A nanobody against an archaeal Roadblock/LAMTOR2 domain protein

The binder covers a largely hydrophobic helical face of an archaeal Roadblock/LAMTOR2 domain-containing protein, along with the loop that follows and the exposed edge of a beta strand. Everything said here about structures and binding comes from computational prediction, not measurement.

The target sequence is: MRTNQGKLVVNVAEKDILLKRFVGDFRKISGVEGCVITSSDGAILASDVSGNVNEEELGAITVFSAGIGSQLDSELKLGKLEKIVVEGPDYKIISIQSGPVFVGLSTAANVSVDMISSEVQDIASKLKEVV

The starting nanobody is: QVQLVESGGGLVQPGGSLRLSCAASGFTISDYLMSWVRQAPGEGFEWVSSINQGGTVVDGDSAKGRFTTSRDDAKNTLYLQMSNLQPEDTGVYYCATFTKRAPGTWYLSWGQGTQVTVSS

Co-folded model of the target and the binder:
């Protein structure tokens, strides 16, 4: 398997296995209770969620976050959005663009995004190189 | 402690009107972009509208022509006046604020929402 610019060129079945590995890696981060990877169109490409996390809701928030930054920046001049943290009463969702895909991570409300940010970014950067 | 508490939802007939309120505490909304977001049953989230610190309102497609977003900074309260409501407007409505806490990173904070049901 080889890439022209450090990206892997894989068939569809191999990409599915690779994405499952990435959601597993995110899921291993302390405090992460769920992970989805979505296409820009909103389809869930891979997921790994605990029983307390609704995969469909996590995907919905991830897709919503992917779209809102562009529209609000266009209309309100908010500046470039690379990462959004959704803070609900009992949870946090971290939404990150990694190349053509979006990553949604679910945590409890008390988890510090700053404390896990380095691990999250490291995995997201590796994902960007293979998608 | 930052809190956003939505109220004013309820059951209304098609074509009816509702006014939603969002009381903010623990911060002063005058310094922040404020937004309304909704989620229909079994569906994703939809941005309804935003109003910036200067009072400029931007509506999402579903709100244009029917909903009016306003802020009363003296009362620390955000409002959504909804008119000509249709069954498709049924959902939980959230008051939200967007804040920038790091370069390239925005935080969206919202409350627990208020239910709007449009049914004949």
């Amino acid at each position: 398997m080889r890439t022209n610019q450090g990206k892997l060129v894989v068939n569809v079945a191999e990409k599915d296995i690779l994405l499952k590995r990435f959601v597993g890696d995110f899921r291993k981060i302390s405090g992460v209770e769920g992970c989805v990877i979505t296409s820009s169109d909103g389809a869930i490409l891979a997921s790994d969620v605990s029983g307390n996390v609704n995969e469909e809701e996590l995907g919905a928030i991830t897709v919503f976050s992917a779209g809102i930054g562009s529209q609000l920046d266009s209309e309100l001049k908010l500046g470039k959005l690379e990462k959004i943290v959704v803070e609900g009463p009992d949870y946090k969702i971290i939404s990150i663009q990694s190349g053509p895909v979006f990553v949604g991570l679910s945590t409890a409300a008390n988890v510090s995004v700053d404390m896990i940010s380095s691990e999250v970014q490291d995995i997201a950067s590796k994902l960007k190189e293979v998608v | 402690q930052v809190q956003l508490v939505e109220s004013g939802g309820g059951l209304v007939q098609p074509g009816g009107s509702l006014r939603l309120s969002c009381a903010a505490s623990g911060f002063t909304i005058s310094d922040y972009l404020m937004s309304w977001v909704r989620q229909a049953p079994g569906e994703g989230f939809e941005w309804v509208s935003s109003i910036n610190q200067g009072g400029t309102v931007v509506d999402g497609d579903s709100a244009k022509g029917r909903f009016t977003t306003s802020r009363d900074d003296a009362k620390n309260t955000l409002y959504l006046q909804m008119s000509n409501l249709q069954p498709e407007d049924t959902g939980v409505y959230y008051c939200a604020t967007f804040t920038k806490r790091a370069p390239g990173t925005w935080y969206l904070s919202w409350g627990q929402g208020t239910q709007v049901t449009v049914s004949s």

Numbering runs sequentially along each chain, not by an antibody scheme. At the start, the binder's framework residues V37, F45 and W47, with L33 in CDR1 and F98 in CDR3, cover the target's helical face from A60 to L76. Binder residues 104 to 110, running out of CDR3 into the framework, pair backbone to backbone with target residues E82 to E87. Each step modifies the working design, the best so far, and is compared with it.

The first step, L33V, leaves predicted affinity about the same. The binder's leucine rests against target L76 and L78, whereas the shorter valine only grazes them, so this contact seems to contribute little. L33 stays.

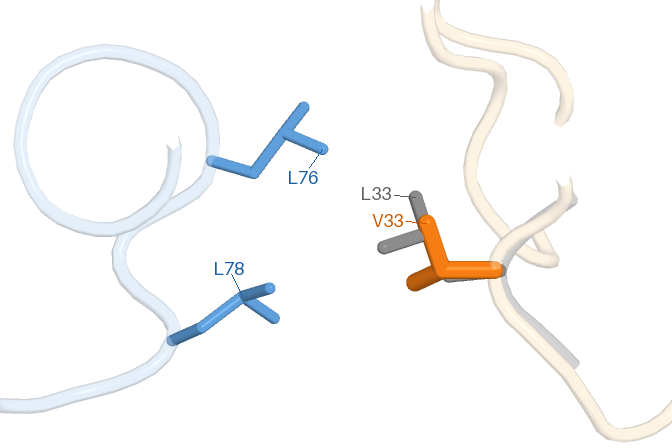
L33V near target L76 and L78, with the old side chain gray, the new one orange and target residues blue. Here and below, any dashes link polar atoms that lie close in one sampled model; the description keeps to bonds found in a majority of the models.

R101Q + Y107F, both in CDR3, is predicted to bind far worse and is dropped. Neutral glutamine gives up the arginine's salt bridge to target E87, while phenylalanine keeps the tyrosine's contacts with target V85 and E87. The lost charge pair is the likelier cause, though the substitutions are not tested separately.

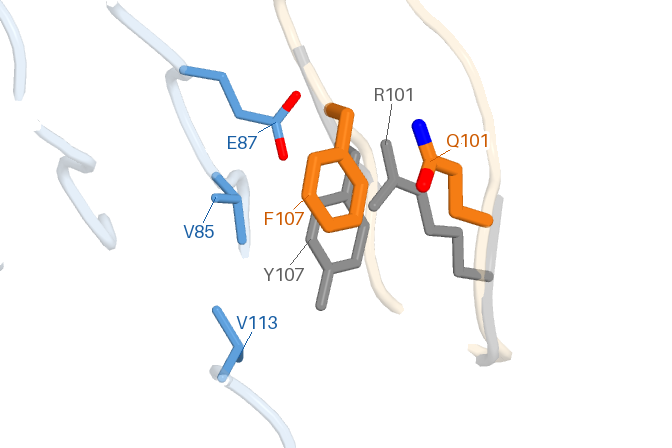
R101Q + Y107F with target V85, E87 and V113.

W106L outperforms the working design in silico and replaces it. Like tryptophan, leucine sits against target L78 and L81 and hydrogen-bonds through its backbone to K83 and V85. Elsewhere, binder V58 loses touch with target L76. The contacts do not explain the gain, though a smaller hydrophobic side chain may fit more easily between helix and strand.

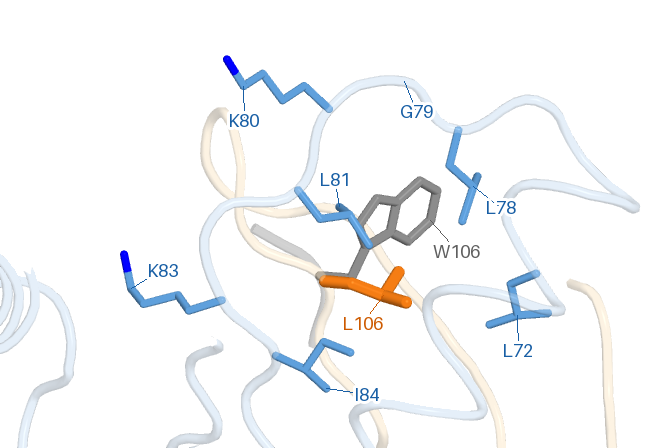
W106L among target L72, L78, L81, K83 and I84.

With G104S + L108V, predicted affinity is much lower, and the pair is discarded. Both CDR3 positions keep their backbone bonds, serine adds contact with target E82, and valine still meets V86. Binder V58 and K100 gain contacts, but hydrogen bonds disappear from binder Q39 to target E57 and from binder S109 and W110 to target E87. The end of the paired strand may be loosening, though neither substitution can be singled out.

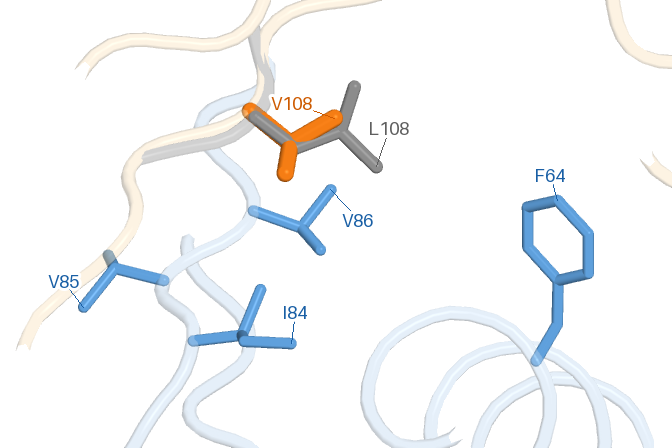
L108V with target F64, I84, V85 and V86.

Y107R is expected to hurt badly, so tyrosine stays. The arginine forms a salt bridge to target E87 but leaves V85, while binder R101 picks up target V85 and D114. Hydrogen bonds from binder S109 to target E87 and from binder W110 to target Y91 are lost. The new charge pair appears to come at the expense of the surrounding network.

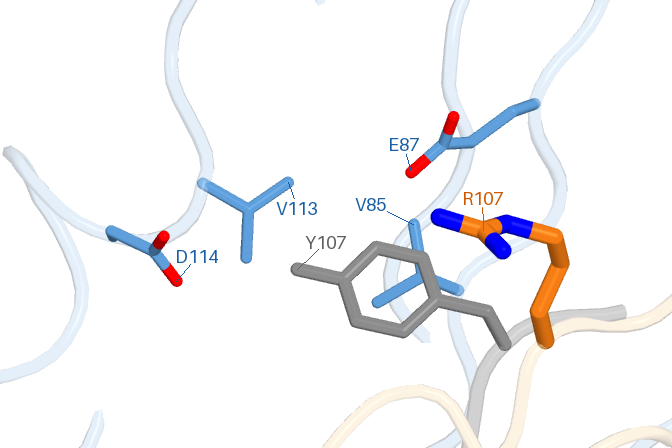
Y107R with target V85, E87, V113 and D114.

F98L + L108P is far less likely to bind, by the model, and is set aside. No reliable arrangement of the complex emerges, so the new contacts are unknown. Previously, binder F98 lay against target I68 and L72, and binder L108 touched V86 and made backbone bonds to V85 and E87. Proline lacks the amide hydrogen that strand pairing uses, making it a natural suspect, although the smaller residue at 98 may also contribute.

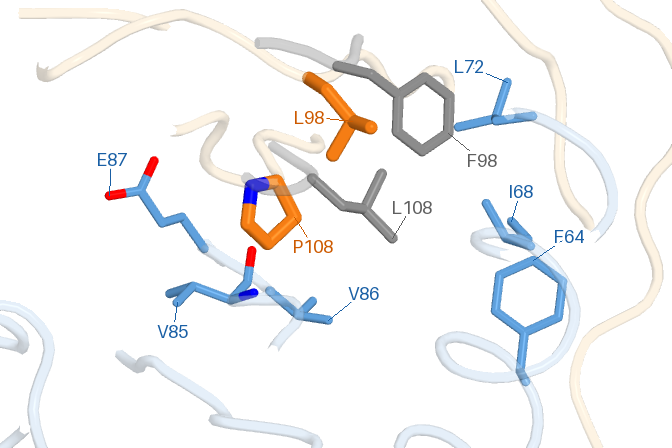
F98L + L108P laid onto the earlier design's pose, with target F64, I68, L72, V85, V86 and E87.

G54S + T99R is predicted to bind better and becomes the working design. Position 54 in CDR2 makes no lasting contact with the target before or after. In CDR3, arginine replaces an unengaged threonine and forms a salt bridge to target E87. That is a plausible source of the gain, but an indirect effect of the serine cannot be excluded.

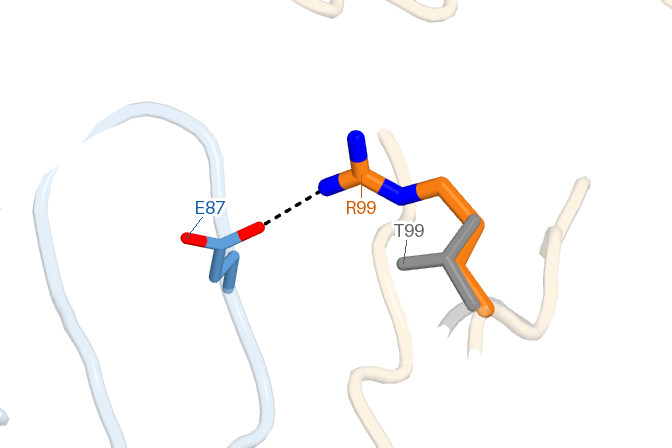
T99R with target E87.

L33I + K100P underperforms by a wide margin in silico and is not kept. In the working design, binder L33 now touches target L72, E75 and L76; isoleucine retains only L76. Binder K100 in CDR3 hydrogen-bonds to the backbone of target L76 and K77 and leans on L78, all of which proline gives up. Binder F98 also loses target L76. Together, the substitutions seem to release the end of the target helix and its loop.

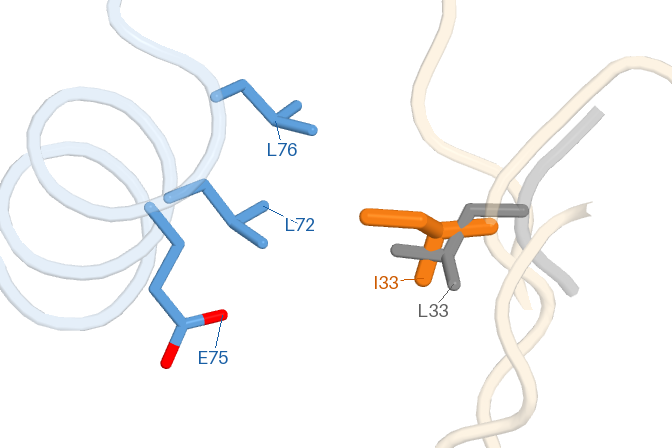
L33I with target L72, E75 and L76.

F98Y + L108I is expected to help, and both are carried forward. Tyrosine keeps the phenylalanine's contacts with target I68, L72 and L76. Isoleucine preserves the backbone pairing and the contact with target V86, and also reaches I84. Its branched shape suits a strand and may fill this space better, though the credit belongs to the pair.

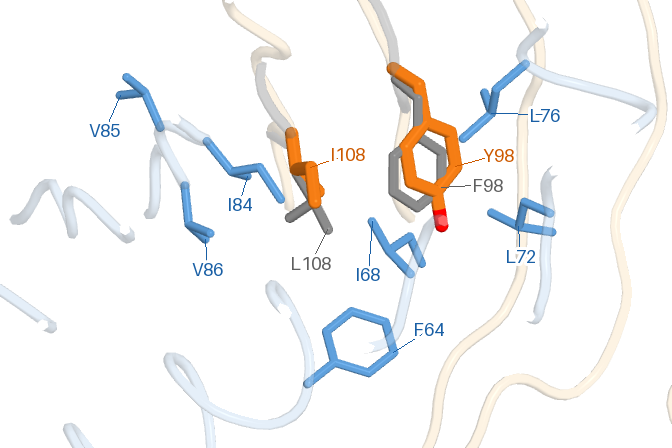
F98Y + L108I with target F64, I68, L72, L76, I84, V85 and V86.

Y98L lowers predicted affinity, so Y98 remains. Leucine reaches target I68 and L76 but misses L72, and a new hydrogen bond from binder K100 to the backbone of target L78 does not make up the difference. An aromatic ring appears to span this hydrophobic stretch of helix better.

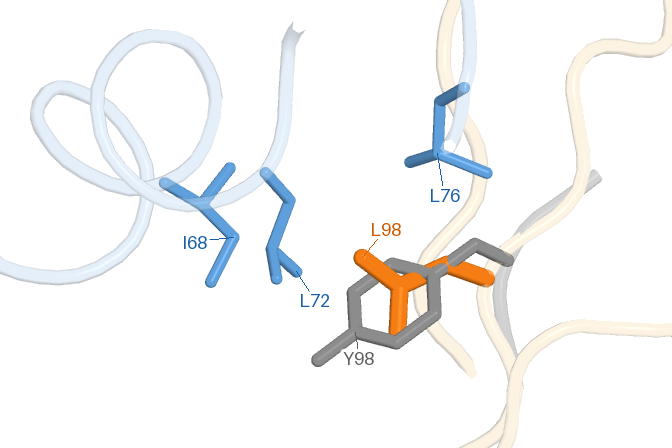
Y98L with target I68, L72 and L76.

L33V, in this newer background, makes no appreciable difference to predicted binding. Leucine and valine both touch target E75 and L76, suggesting that the extra carbon adds little. The working design keeps leucine.

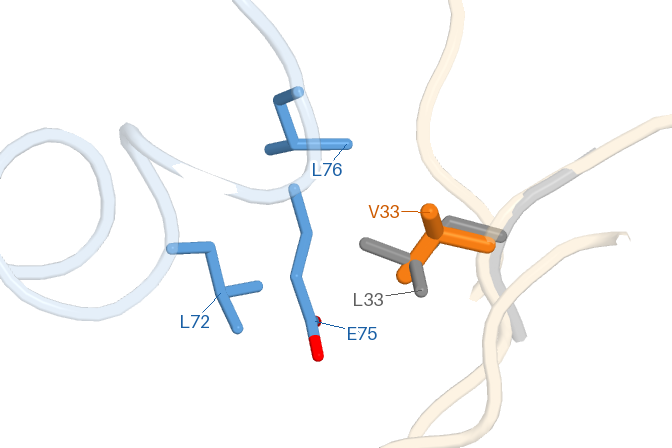
L33V with target L72, E75 and L76.

Y107T performs about as well as the working design in silico and is not adopted. Threonine keeps target E87 and lets go of V85, while binder L106 gains target I84. The ring therefore looks dispensable, and the earlier penalty for arginine probably reflects its charge or reach more than the lost V85 contact.

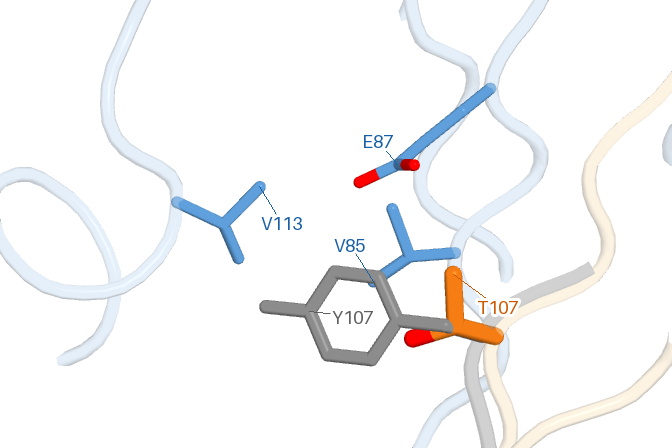
Y107T with target V85, E87 and V113.

T105W + L106I is predicted to bind worse and is dropped. Tryptophan trades the threonine's hydrogen bond to target K83 for broad contact that extends to I84, V85, I94, I96 and V113. Isoleucine holds the backbone pairing and target L81 but loses L78. Binder V58 gains target E75, yet binder Y98, K100 and G104 lose their links to target I68, K77 and E82, respectively. Covering more surface does not seem to repay these disturbances, whichever substitution causes them.

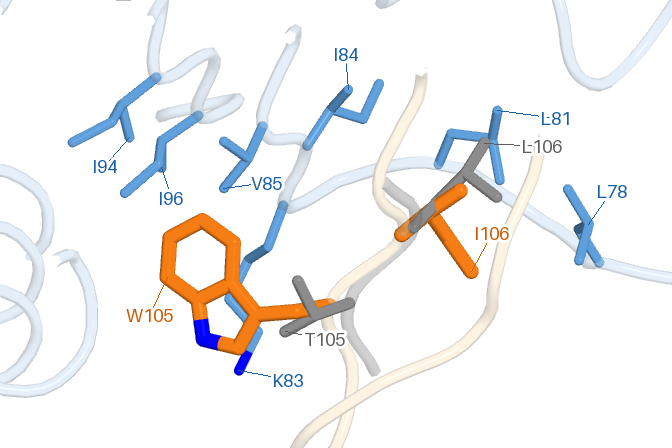
T105W + L106I among target L78, L81, K83, I84, V85, I94 and I96.

For L106E, predicted affinity is far lower, and leucine is retained. Glutamate keeps the backbone bonds and target L81 but loses L78, while binder Y98 parts from target I68 and binder K100 loses its bond to target K77. The likely cost is placing a carboxylate among hydrophobic side chains that offer it no partner.

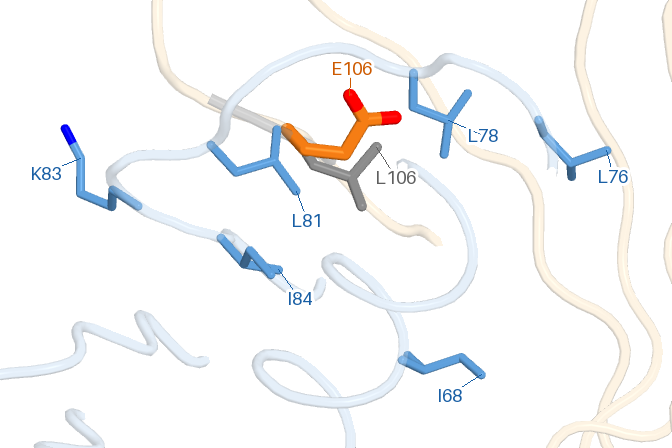
L106E among target I68, L76, L78, L81, K83 and I84.

G104K is about as likely to bind as the working design, by the model, so glycine stays. Lysine preserves the backbone bonds to target E82 and K83 and adds contact with L81 and E82, and binder L106 gains target I84. The backbone seems to matter most here. Tolerance of so large a residue also points toward L108V in the earlier G104S + L108V loss, without proving it.

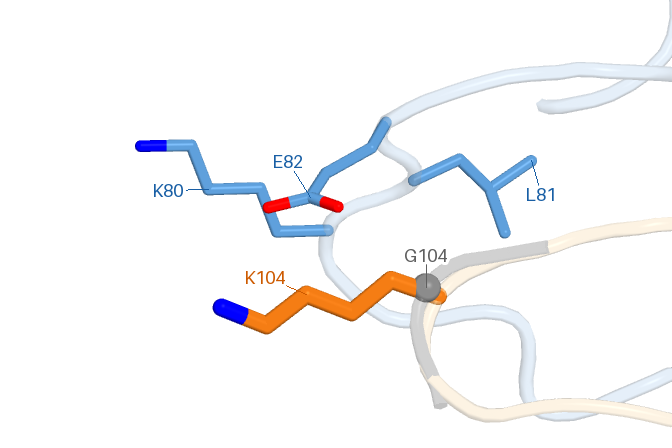
G104K with target K80, L81 and E82.

S50R + R99K is expected neither to help nor to hurt, and the working design stands. In CDR2, serine only brushes target L72, whereas arginine forms a salt bridge to E75. Lysine at 99, despite its charge, loses the arginine's bridge to target E87. The gain and loss may cancel, or both may be small.

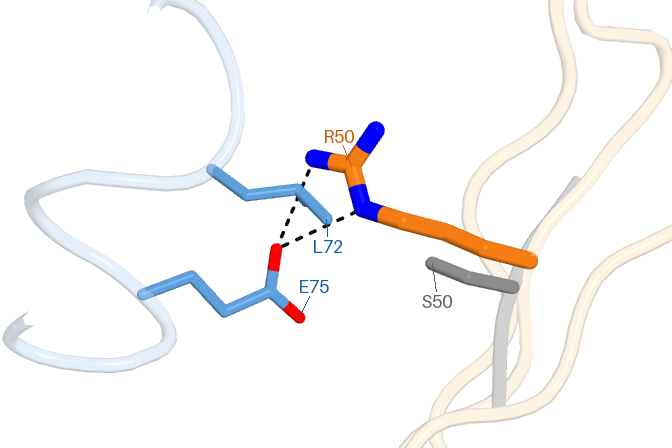
S50R with target L72 and E75.

The best design overall carries G54S + F98Y + T99R + W106L + L108I. It is predicted to bind far better than the starting nanobody, and its interface is modelled with confidence.

Its sequence is: QVQLVESGGGLVQPGGSLRLSCAASGFTISDYLMSWVRQAPGEGFEWVSSINQSGTVVDGDSAKGRFTTSRDDAKNTLYLQMSNLQPEDTGVYYCATYRKRAPGTLYISWGQGTQVTVSS

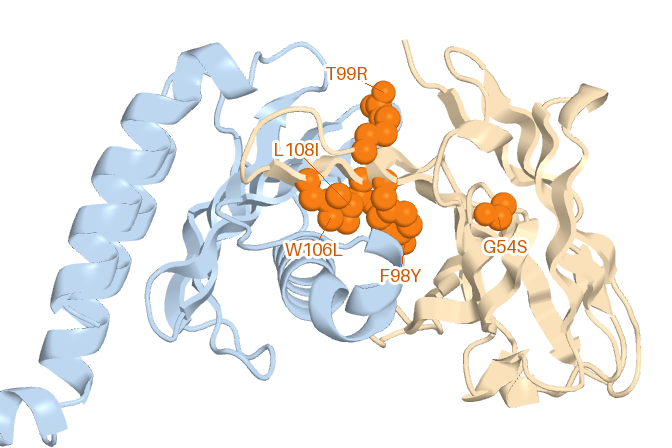
The whole final complex, with the target pale blue, the binder pale orange and side chains that differ from the start as orange spheres.

The predictions favor a binder that pairs with the target's strand edge while covering the neighboring helical face with hydrophobic side chains. Binder positions 104, 106, 108 and 110 supply the backbone pairing. Leucine is the preferred residue tried at 106, against target L78 and L81, and isoleucine suits 108, against I84 and V86. An aromatic ring at 98 spans target I68, L72 and L76. Binder V37, F45, W47 and W110, never varied here, complete the cover over target A60, I61, F64 and L72.

Around this core, the favored design has R99 and S109 engaging target E87, K100 bonding to the backbone of target K77, T105 bonding to target K83, and W110 bonding to target Y91. There is some latitude for valine at 33, lysine at 104 and threonine at 107. The predictions argue against glutamate at 106, arginine at 107 and leucine at 98. With less certainty, since each came with another substitution, they also discourage proline at 100 or 108, valine at 108, glutamine at 101 and tryptophan at 105. An added salt bridge or a broader contact is not favored when it unsettles the existing hydrogen bonds along the strand.